# A nanobody against a gammaproteobacterial copper-binding protein

A tyrosine on a β-strand is the landmark of this site on the target, a copper-binding protein from Gammaproteobacteria. An arginine sits nearby, with threonines, hydrophobic residues and a run of glutamates along the strands, and loops bordering the patch. The binder is a nanobody (VHH).

Target sequence: MKKNFKIFSITLLVFLATFQAKAHHGYPQYNLGGEGMALHGKIVTYRISNPHSYMTLIVVDDAGEEEVWAIETTDTARGMRTKGFTPTTLQAGDEVTMMVAPALNGDRTAVFRSVELADGTILPASGQ

Starting nanobody: EVQLVESGGGLVQAGGSLRLSCVASGIDLEDDVMAWYRQPPGNERDWVATIPDDVTVSADSVKGRFTVSRDNAKNTLYLQMNSLEPEDTATYYCWDAWGHIWGQGTLVTVSS

Backbone model:
Amino acid sequence: MKKNFKIFSITLLVFLATFQAKAHHGYPQYNLGGEGMALHGKIVTYRISNPHSYMTLIVVDDAGEEEVWAIETTDTARGMRTKGFTPTTLQAGDEVTMMVAPALNGDRTAVFRSVELADGTILPASGQ
Amino acid sequence: EVQLVESGGGLVQAGGSLRLSCVASGIDLEDDVMAWYRQPPGNERDWVATIPDDVTVSADSVKGRFTVSRDNAKNTLYLQMNSLEPEDTATYYCWDAWGHIWGQGTLVTVSS
Repeated sequence: MKKNFKIFSITLLVFLATFQAKAHHGYPQYNLGGEGMALHGKIVTYRISNPHSYMTLIVVDDAGEEEVWAIETTDTARGMRTKGFTPTTLQAGDEVTMMVAPALNGDRTAVFRSVELADGTILPASGQ
Repeated sequence: EVQLVESGGGLVQAGGSLRLSCVASGIDLEDDVMAWYRQPPGNERDWVATIPDDVTVSADSVKGRFTVSRDNAKNTLYLQMNSLEPEDTATYYCWDAWGHIWGQGTLVTVSS
């Protein structure tokens, strides 16, 4: 009797643990349904990784104040490659225009949507 | 529960140094983007320095004087502040990008 309950409880705990881990990644924290916003800035870091990729961007506002944005993707590394991203697509110092879905709480975090490179190339390409 | 706890603030003479710590619990700092911010009395919270991966970037006002680092084994972010000036007086906050959380802050007062 207790062994059957323990097996059921262990399975439930594993399921609950995976739900809690997903909650910390926090896609509900972003305005994914909104129009998005454009960030004009310079790449600090760019990492293609699993489970998700990320970039950091330094943005200078009209008053000359520096802001650092932390931007994550919802794609795996394979998903990013399918969309045309390689580990060298972006490099530190690159000036870009990036479309993002910003955090609801006003912090400088966002979900990646697209990027326009200095040569005018937009990634991911239309239709991908 | 996810928490960030800053410590190491205090009163220091101009030209002096302090090392701030931010201990994280409930999250891993590895592969995270973390930052230090500060809020001078009566002012808005300003960005100080960020550490994505092994790369650091800092605001021009603190470049060469402040160094951000982290120890993943201790789940701790550090801010080494050197050559402190009265204008560095502020409450210093630790921030975690992927956890979407702030610490409660530690006060640094730099006397002239």

Nothing here was measured: every structure and every outcome is a computed prediction. Residues are numbered sequentially along each chain, without an antibody numbering scheme. Each variant carries one replacement in the binder and is compared with the parent, the best design up to that point.

## CDR3 and CDR2 beside the target's Y54

The binder's W98, in CDR3, rests against the target's Y54, A70, I71 and E72. Would you expect W98K to destabilise the binder–target complex?

Result: Yes, the complex is predicted to be greatly destabilised, and the parent stays. The variant cannot be placed reliably on the target. Lysine might seem a good partner for E72, but its thin, charged chain is probably a poor substitute for a broad ring on this largely nonpolar patch.

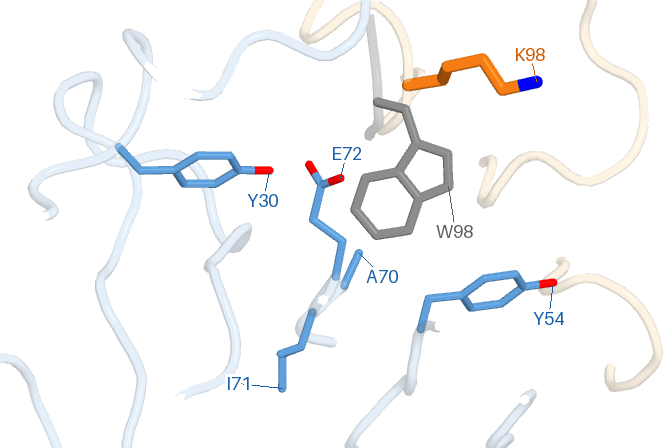
W98K laid onto the parent's pose near the target's Y54, A70, I71 and E72, with the old side chain gray, the new one orange and target residues blue. The close-ups each come from a single predicted structure, whose polar contacts are dashed; the text counts only contacts that most of the models share.

Arginine offers a flat, charged tip in place of the same tryptophan on Y54, A70, I71 and E72. In which direction does W98R shift affinity for the target?

Result: Downward; predicted affinity drops sharply, and W98 is kept. Again no trustworthy binding arrangement emerges. Even a cation able to stack on aromatic rings apparently cannot replace the indole's surface.

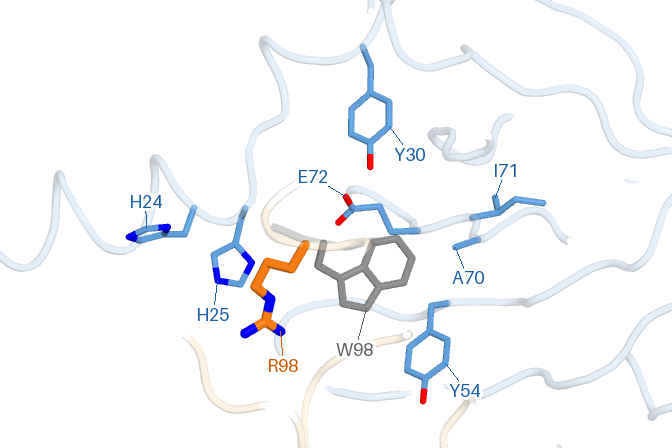
W98R laid onto the parent's pose, with target residues including Y30, Y54, A70, I71 and E72.

In CDR2, the binder's D53 forms a salt bridge with the target's R47 and a hydrogen bond to Y54. What does D53V do to affinity?

Result: It leaves predicted affinity about the same, so the parent stands. The salt bridge is gone, while V53 hydrogen bonds to Y54 through the backbone. The charge pair seems to be worth little, perhaps because water competes well for both partners.

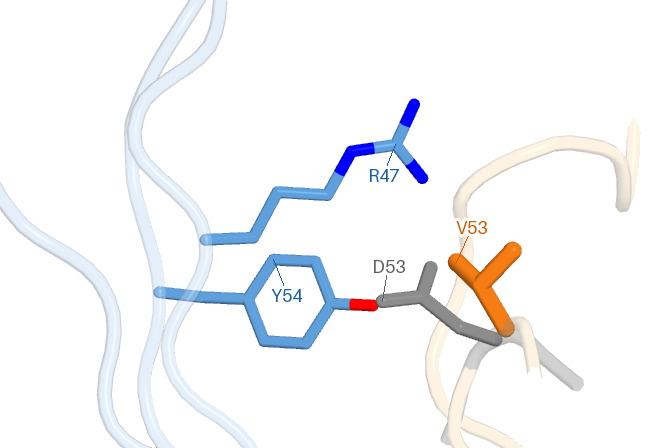
D53V beside the target's R47 and Y54.

Glycine removes the side chain with which D53 reaches the target's R47 and Y54. Would you expect D53G to destabilise the complex?

Result: No, the complex is likely stabilised, and D53G is carried forward in the new parent. G53 only grazes Y54, so its contacts do not explain the gain. Since valine also removes the charge without helping, the benefit may come from glycine's small size or backbone freedom, which could let CDR2 settle more comfortably.

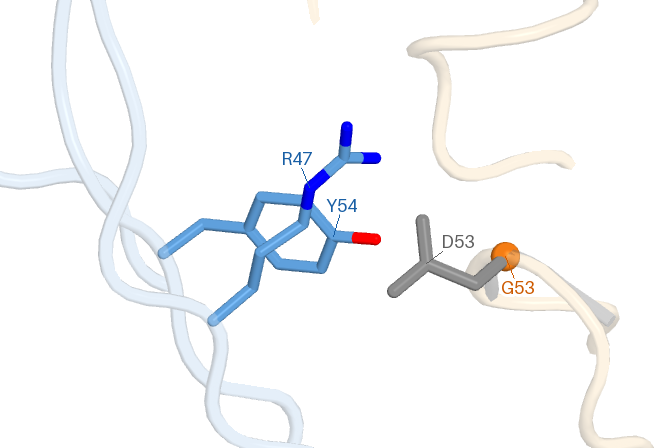
D53G with the target's R47 and Y54.

## The target's loops and the strands beside them

The binder's W95, in CDR3, hydrogen bonds to the target's D107 and lies against R108 and T109. Which way does W95Y move affinity?

Result: Downward; modelled affinity falls a long way, and the replacement is dropped. No dependable pose is found. Tyrosine is also aromatic and can donate a hydrogen bond, but its ring is smaller and its donor sits elsewhere, so it probably cannot serve D107 and cover the neighbouring surface at once.

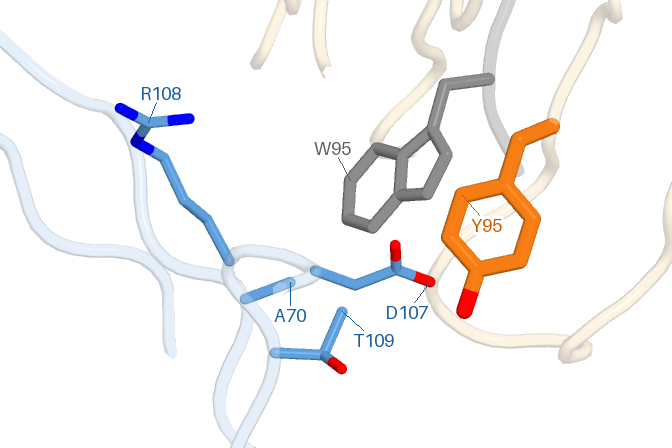
W95Y with the target's A70, D107, R108 and T109.

The binder's P52, in CDR2, sits against the target's T45 and T56. What does P52L do to affinity?

Result: It lowers predicted affinity greatly, and the parent is unchanged. L52 touches T45 but no longer T56. Elsewhere, the binder's H100 gains contact with the target's T109, but V33 loses Y54, and W102 loses both its packing and its hydrogen bond with D107. Such scattered changes suggest that leucine is too bulky here and shifts the whole nanobody.

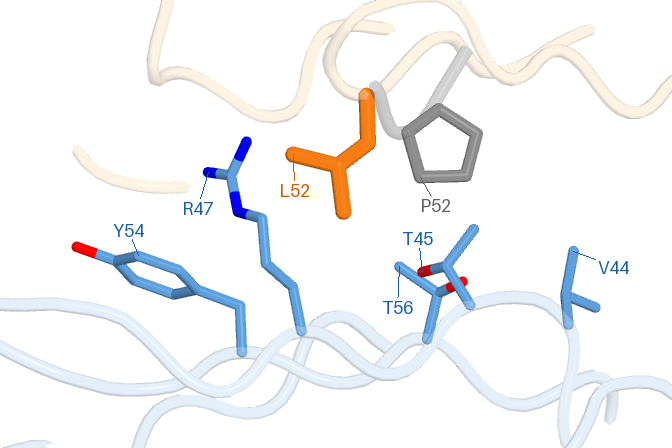
P52L among the target's V44, T45, R47, Y54 and T56.

The binder's H100, in CDR3, leans on the target's loop residues Q29 and Y30. Would you expect H100R to destabilise the complex?

Result: Yes, the complex is likely destabilised, and histidine stays. R100 keeps Q29 but loses Y30, and the binder's W102 no longer packs against D107. A long, flexible side chain seems to fit this loop less well than a compact ring.

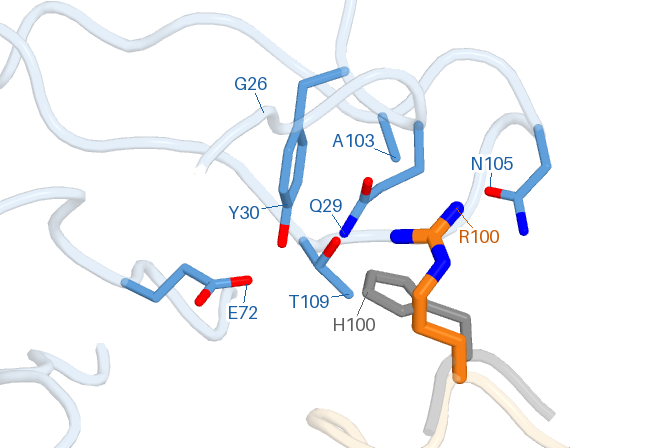
H100R with target residues including Q29, Y30, E72 and T109.

Methionine is an uncharged, hydrophobic alternative to the binder's W98, which covers the target's Y54, A70, I71 and E72. In which direction does W98M shift affinity?

Result: Downward; computed affinity drops steeply, so W98 remains. M98 holds on to E72 alone. Taken with lysine and arginine, this suggests that the trouble goes beyond charge, and that the patch needs the breadth and rigidity of the indole.

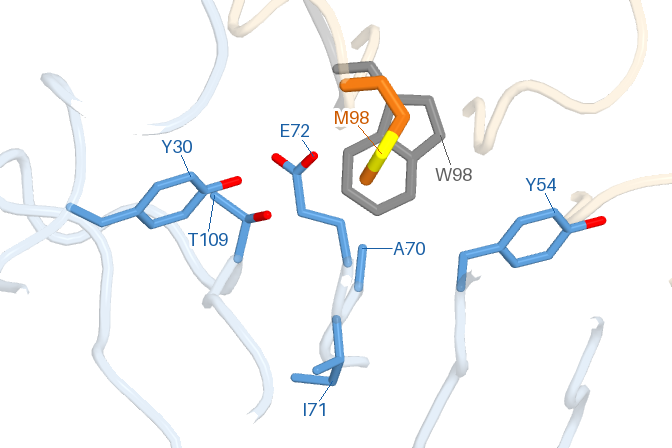
W98M with target residues including Y54, A70, I71 and E72.

## CDR1 and CDR2 along the target's strands

The binder's D31, in CDR1, makes a salt bridge with the target's R47. What does the slightly longer acid of D31E do to affinity?

Result: It leaves predicted affinity essentially unchanged, and the parent is retained. E31 gives up the salt bridge and hydrogen bonds to the target's Y54. One polar contact appears to stand in for the other.

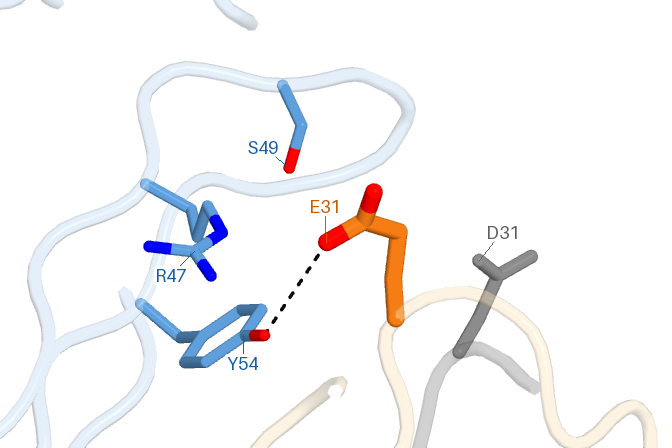
D31E near the target's R47, S49 and Y54.

The binder's S58, in CDR2, only brushes the target's E66. Would you expect S58N to destabilise the complex?

Result: No, complex stability likely stays about the same, and S58 is kept. N58 has no consistent partner on the target. The binder's V57 picks up the target's I58 as W47 lets go of it, and D60 loses its backbone hydrogen bond to E66. This edge of the interface seems able to rearrange at little cost.

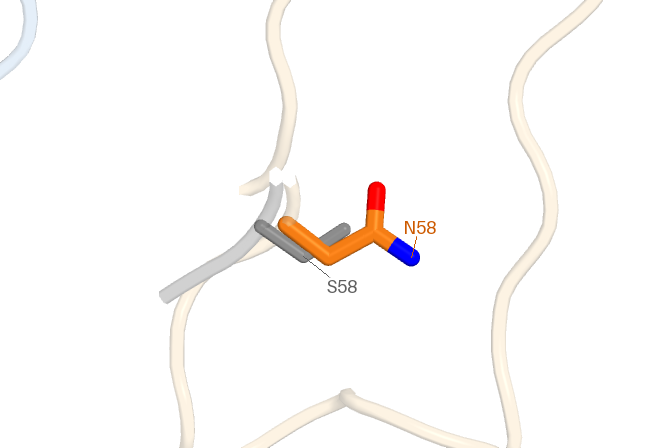
S58N, with no target residue close enough to be drawn.

Alanine would take the ring out of the binder's P52, which lies on the target's T45 and T56. Which way does P52A move affinity?

Result: Upward; predicted affinity rises, and P52A joins D53G in the new parent. A52 keeps T45 and gives up T56, while the binder's D60 now packs against E66. Leucine also removes the proline ring and fares far worse, so small size is the likelier advantage, perhaps letting the binder sit more snugly on the strands.

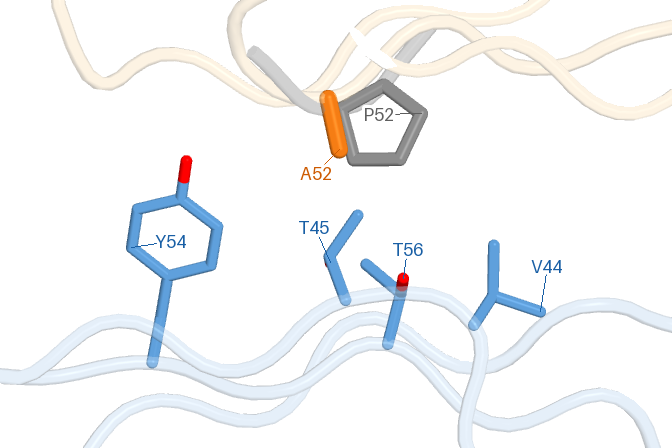
P52A among the target's V44, T45, Y54 and T56.

In this parent, the binder's D31 still pairs with the target's R47. What does an aromatic ring in its place, D31F, do to affinity?

Result: It lowers predicted affinity by a wide margin, and D31 stays. F31 lies against the target's R47, S49 and Y54, and the binder's H100 gains a hydrogen bond to Q29, but V33 loses Y54. Glutamate gives up the salt bridge without harm, so that loss alone is an unlikely cause. More probably the ring crowds Y54, or this spot prefers an acidic, polar group.

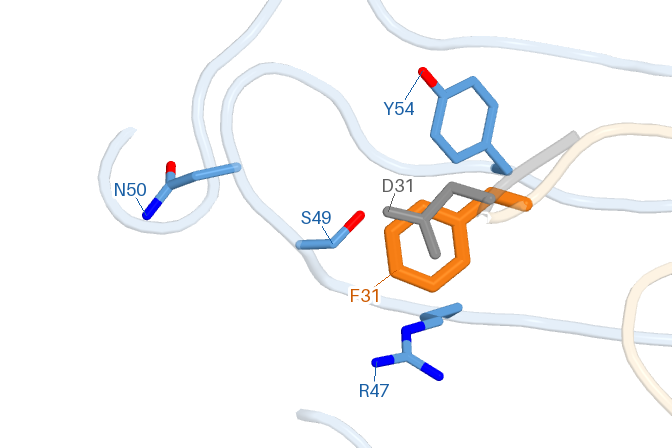
D31F with the target's R47, S49, N50 and Y54.

The binder's V55, in CDR2, rests on the target's T45. Would you expect V55Y to destabilise the complex?

Result: Yes, the complex is likely much less stable, and the parent stands. Y55 reaches the target's V44 and I58 and hydrogen bonds to E66. Meanwhile the binder's A52 comes off T45, W47 loses E66, and D60 loses its backbone hydrogen bond to that glutamate. The large ring seems to make its own contacts by displacing those of its neighbours.

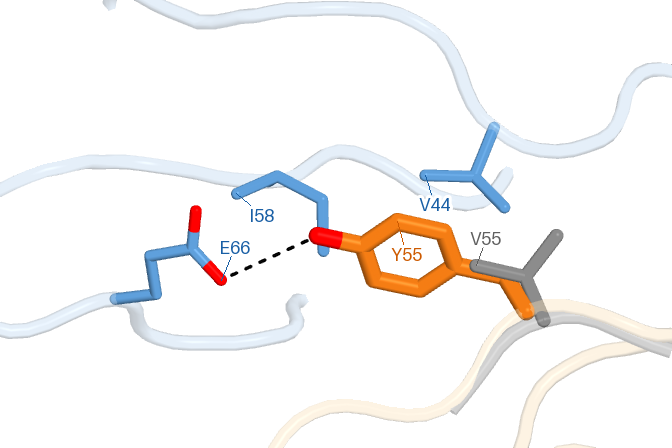
V55Y with the target's V44, I58 and E66, the parent laid onto the variant's pose.

## The Q29–Y30 loop and the glutamate edge

The binder's H100 now packs against the target's Q29 and Y30 and hydrogen bonds to Y30. In which direction does H100S shift affinity?

Result: Downward; predicted affinity drops, and H100 is retained. S100 makes only glancing contact with the target's Q29, N105 and D107. Serine is polar but probably too short to reach Y30 or fill the space the ring leaves.

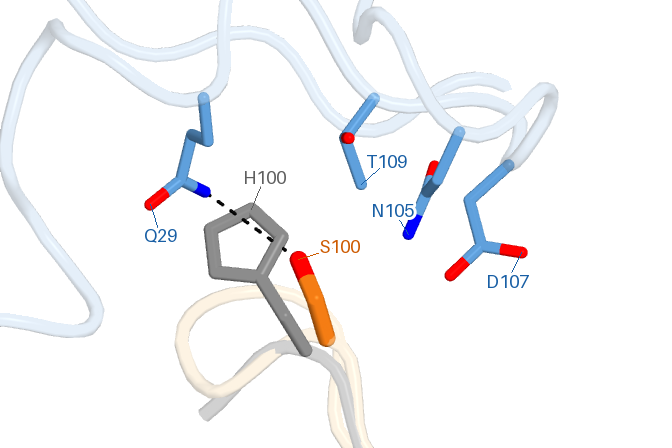
H100S with the target's Q29, N105, D107 and T109, the parent laid onto the variant's pose.

Isoleucine puts nonpolar bulk where H100 meets the target's Q29 and hydrogen bonds to Y30. What does H100I do to affinity?

Result: It lowers predicted affinity severely, so the parent stays. The variant finds no convincing placement on the target. With arginine and serine also falling short, the loop appears to suit histidine's combination of a compact, flat shape and hydrogen bonding, and isoleucine offers neither.

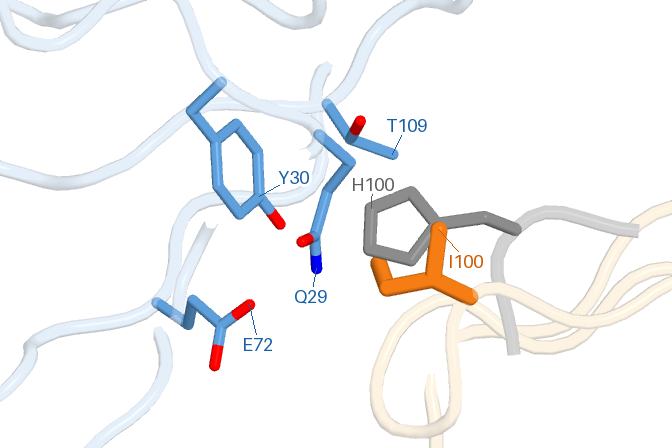
H100I near the target's Q29, Y30, E72 and T109.

The binder's A59, in CDR2, makes only slight contact with the target's E66. Would you expect A59H to destabilise the complex?

Result: No, complex stability likely stays much the same, and A59 is kept. H59 just skims the target's E65 and E66. The binder's D46 is no longer close to the like-charged E65, but D60 loses its packing and backbone hydrogen bond with E66. Relief and loss may roughly cancel.

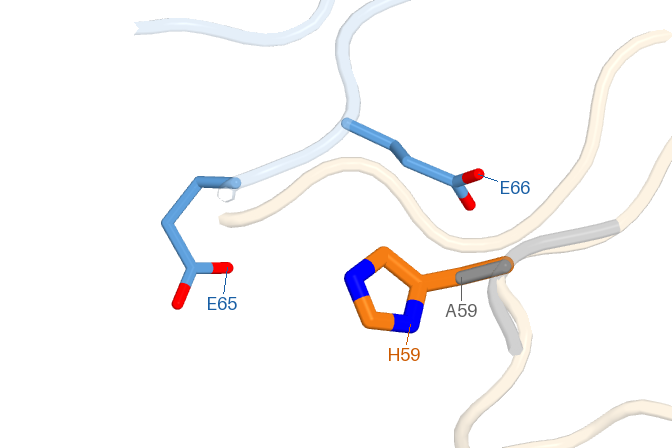
A59H beside the target's E65 and E66.

## The interface as a whole

The best design is the starting nanobody with P52A/D53G. It is predicted to bind better than the start, with moderate confidence in the modelled interface.

Final nanobody: EVQLVESGGGLVQAGGSLRLSCVASGIDLEDDVMAWYRQPPGNERDWVATIAGDVTVSADSVKGRFTVSRDNAKNTLYLQMNSLEPEDTATYYCWDAWGHIWGQGTLVTVSS

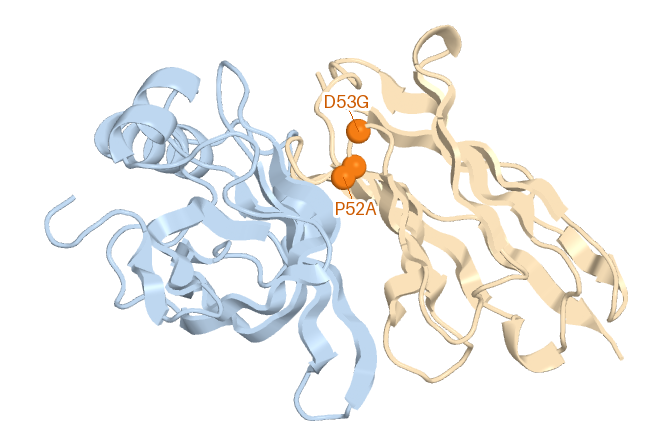
The final complex, with the target pale blue, the binder pale orange and the side chains that differ from the start as orange spheres.

What does this target want from a binder? The predictions favor ring side chains in CDR3: W98 across the target's Y54, A70, I71 and E72, W95 against A70 and T109 with a hydrogen bond to D107, and H100 at Q29 and Y30. Every replacement tried at these positions lowers predicted affinity. The binder's V33, W47, T50, V57, D60 and W102 also contact the target, though their importance is untested.

In CDR2, the predictions favor small residues: alanine at 52, glycine at 53 and valine over tyrosine at 55. At 31 they accept either acid near the target's R47 and Y54, while 58 and 59 tolerate the polar replacements tried without gaining from them. They argue against flexible chains in place of the CDR3 rings, and against extra bulk at 31, 52 or 55, even where it makes new contacts of its own.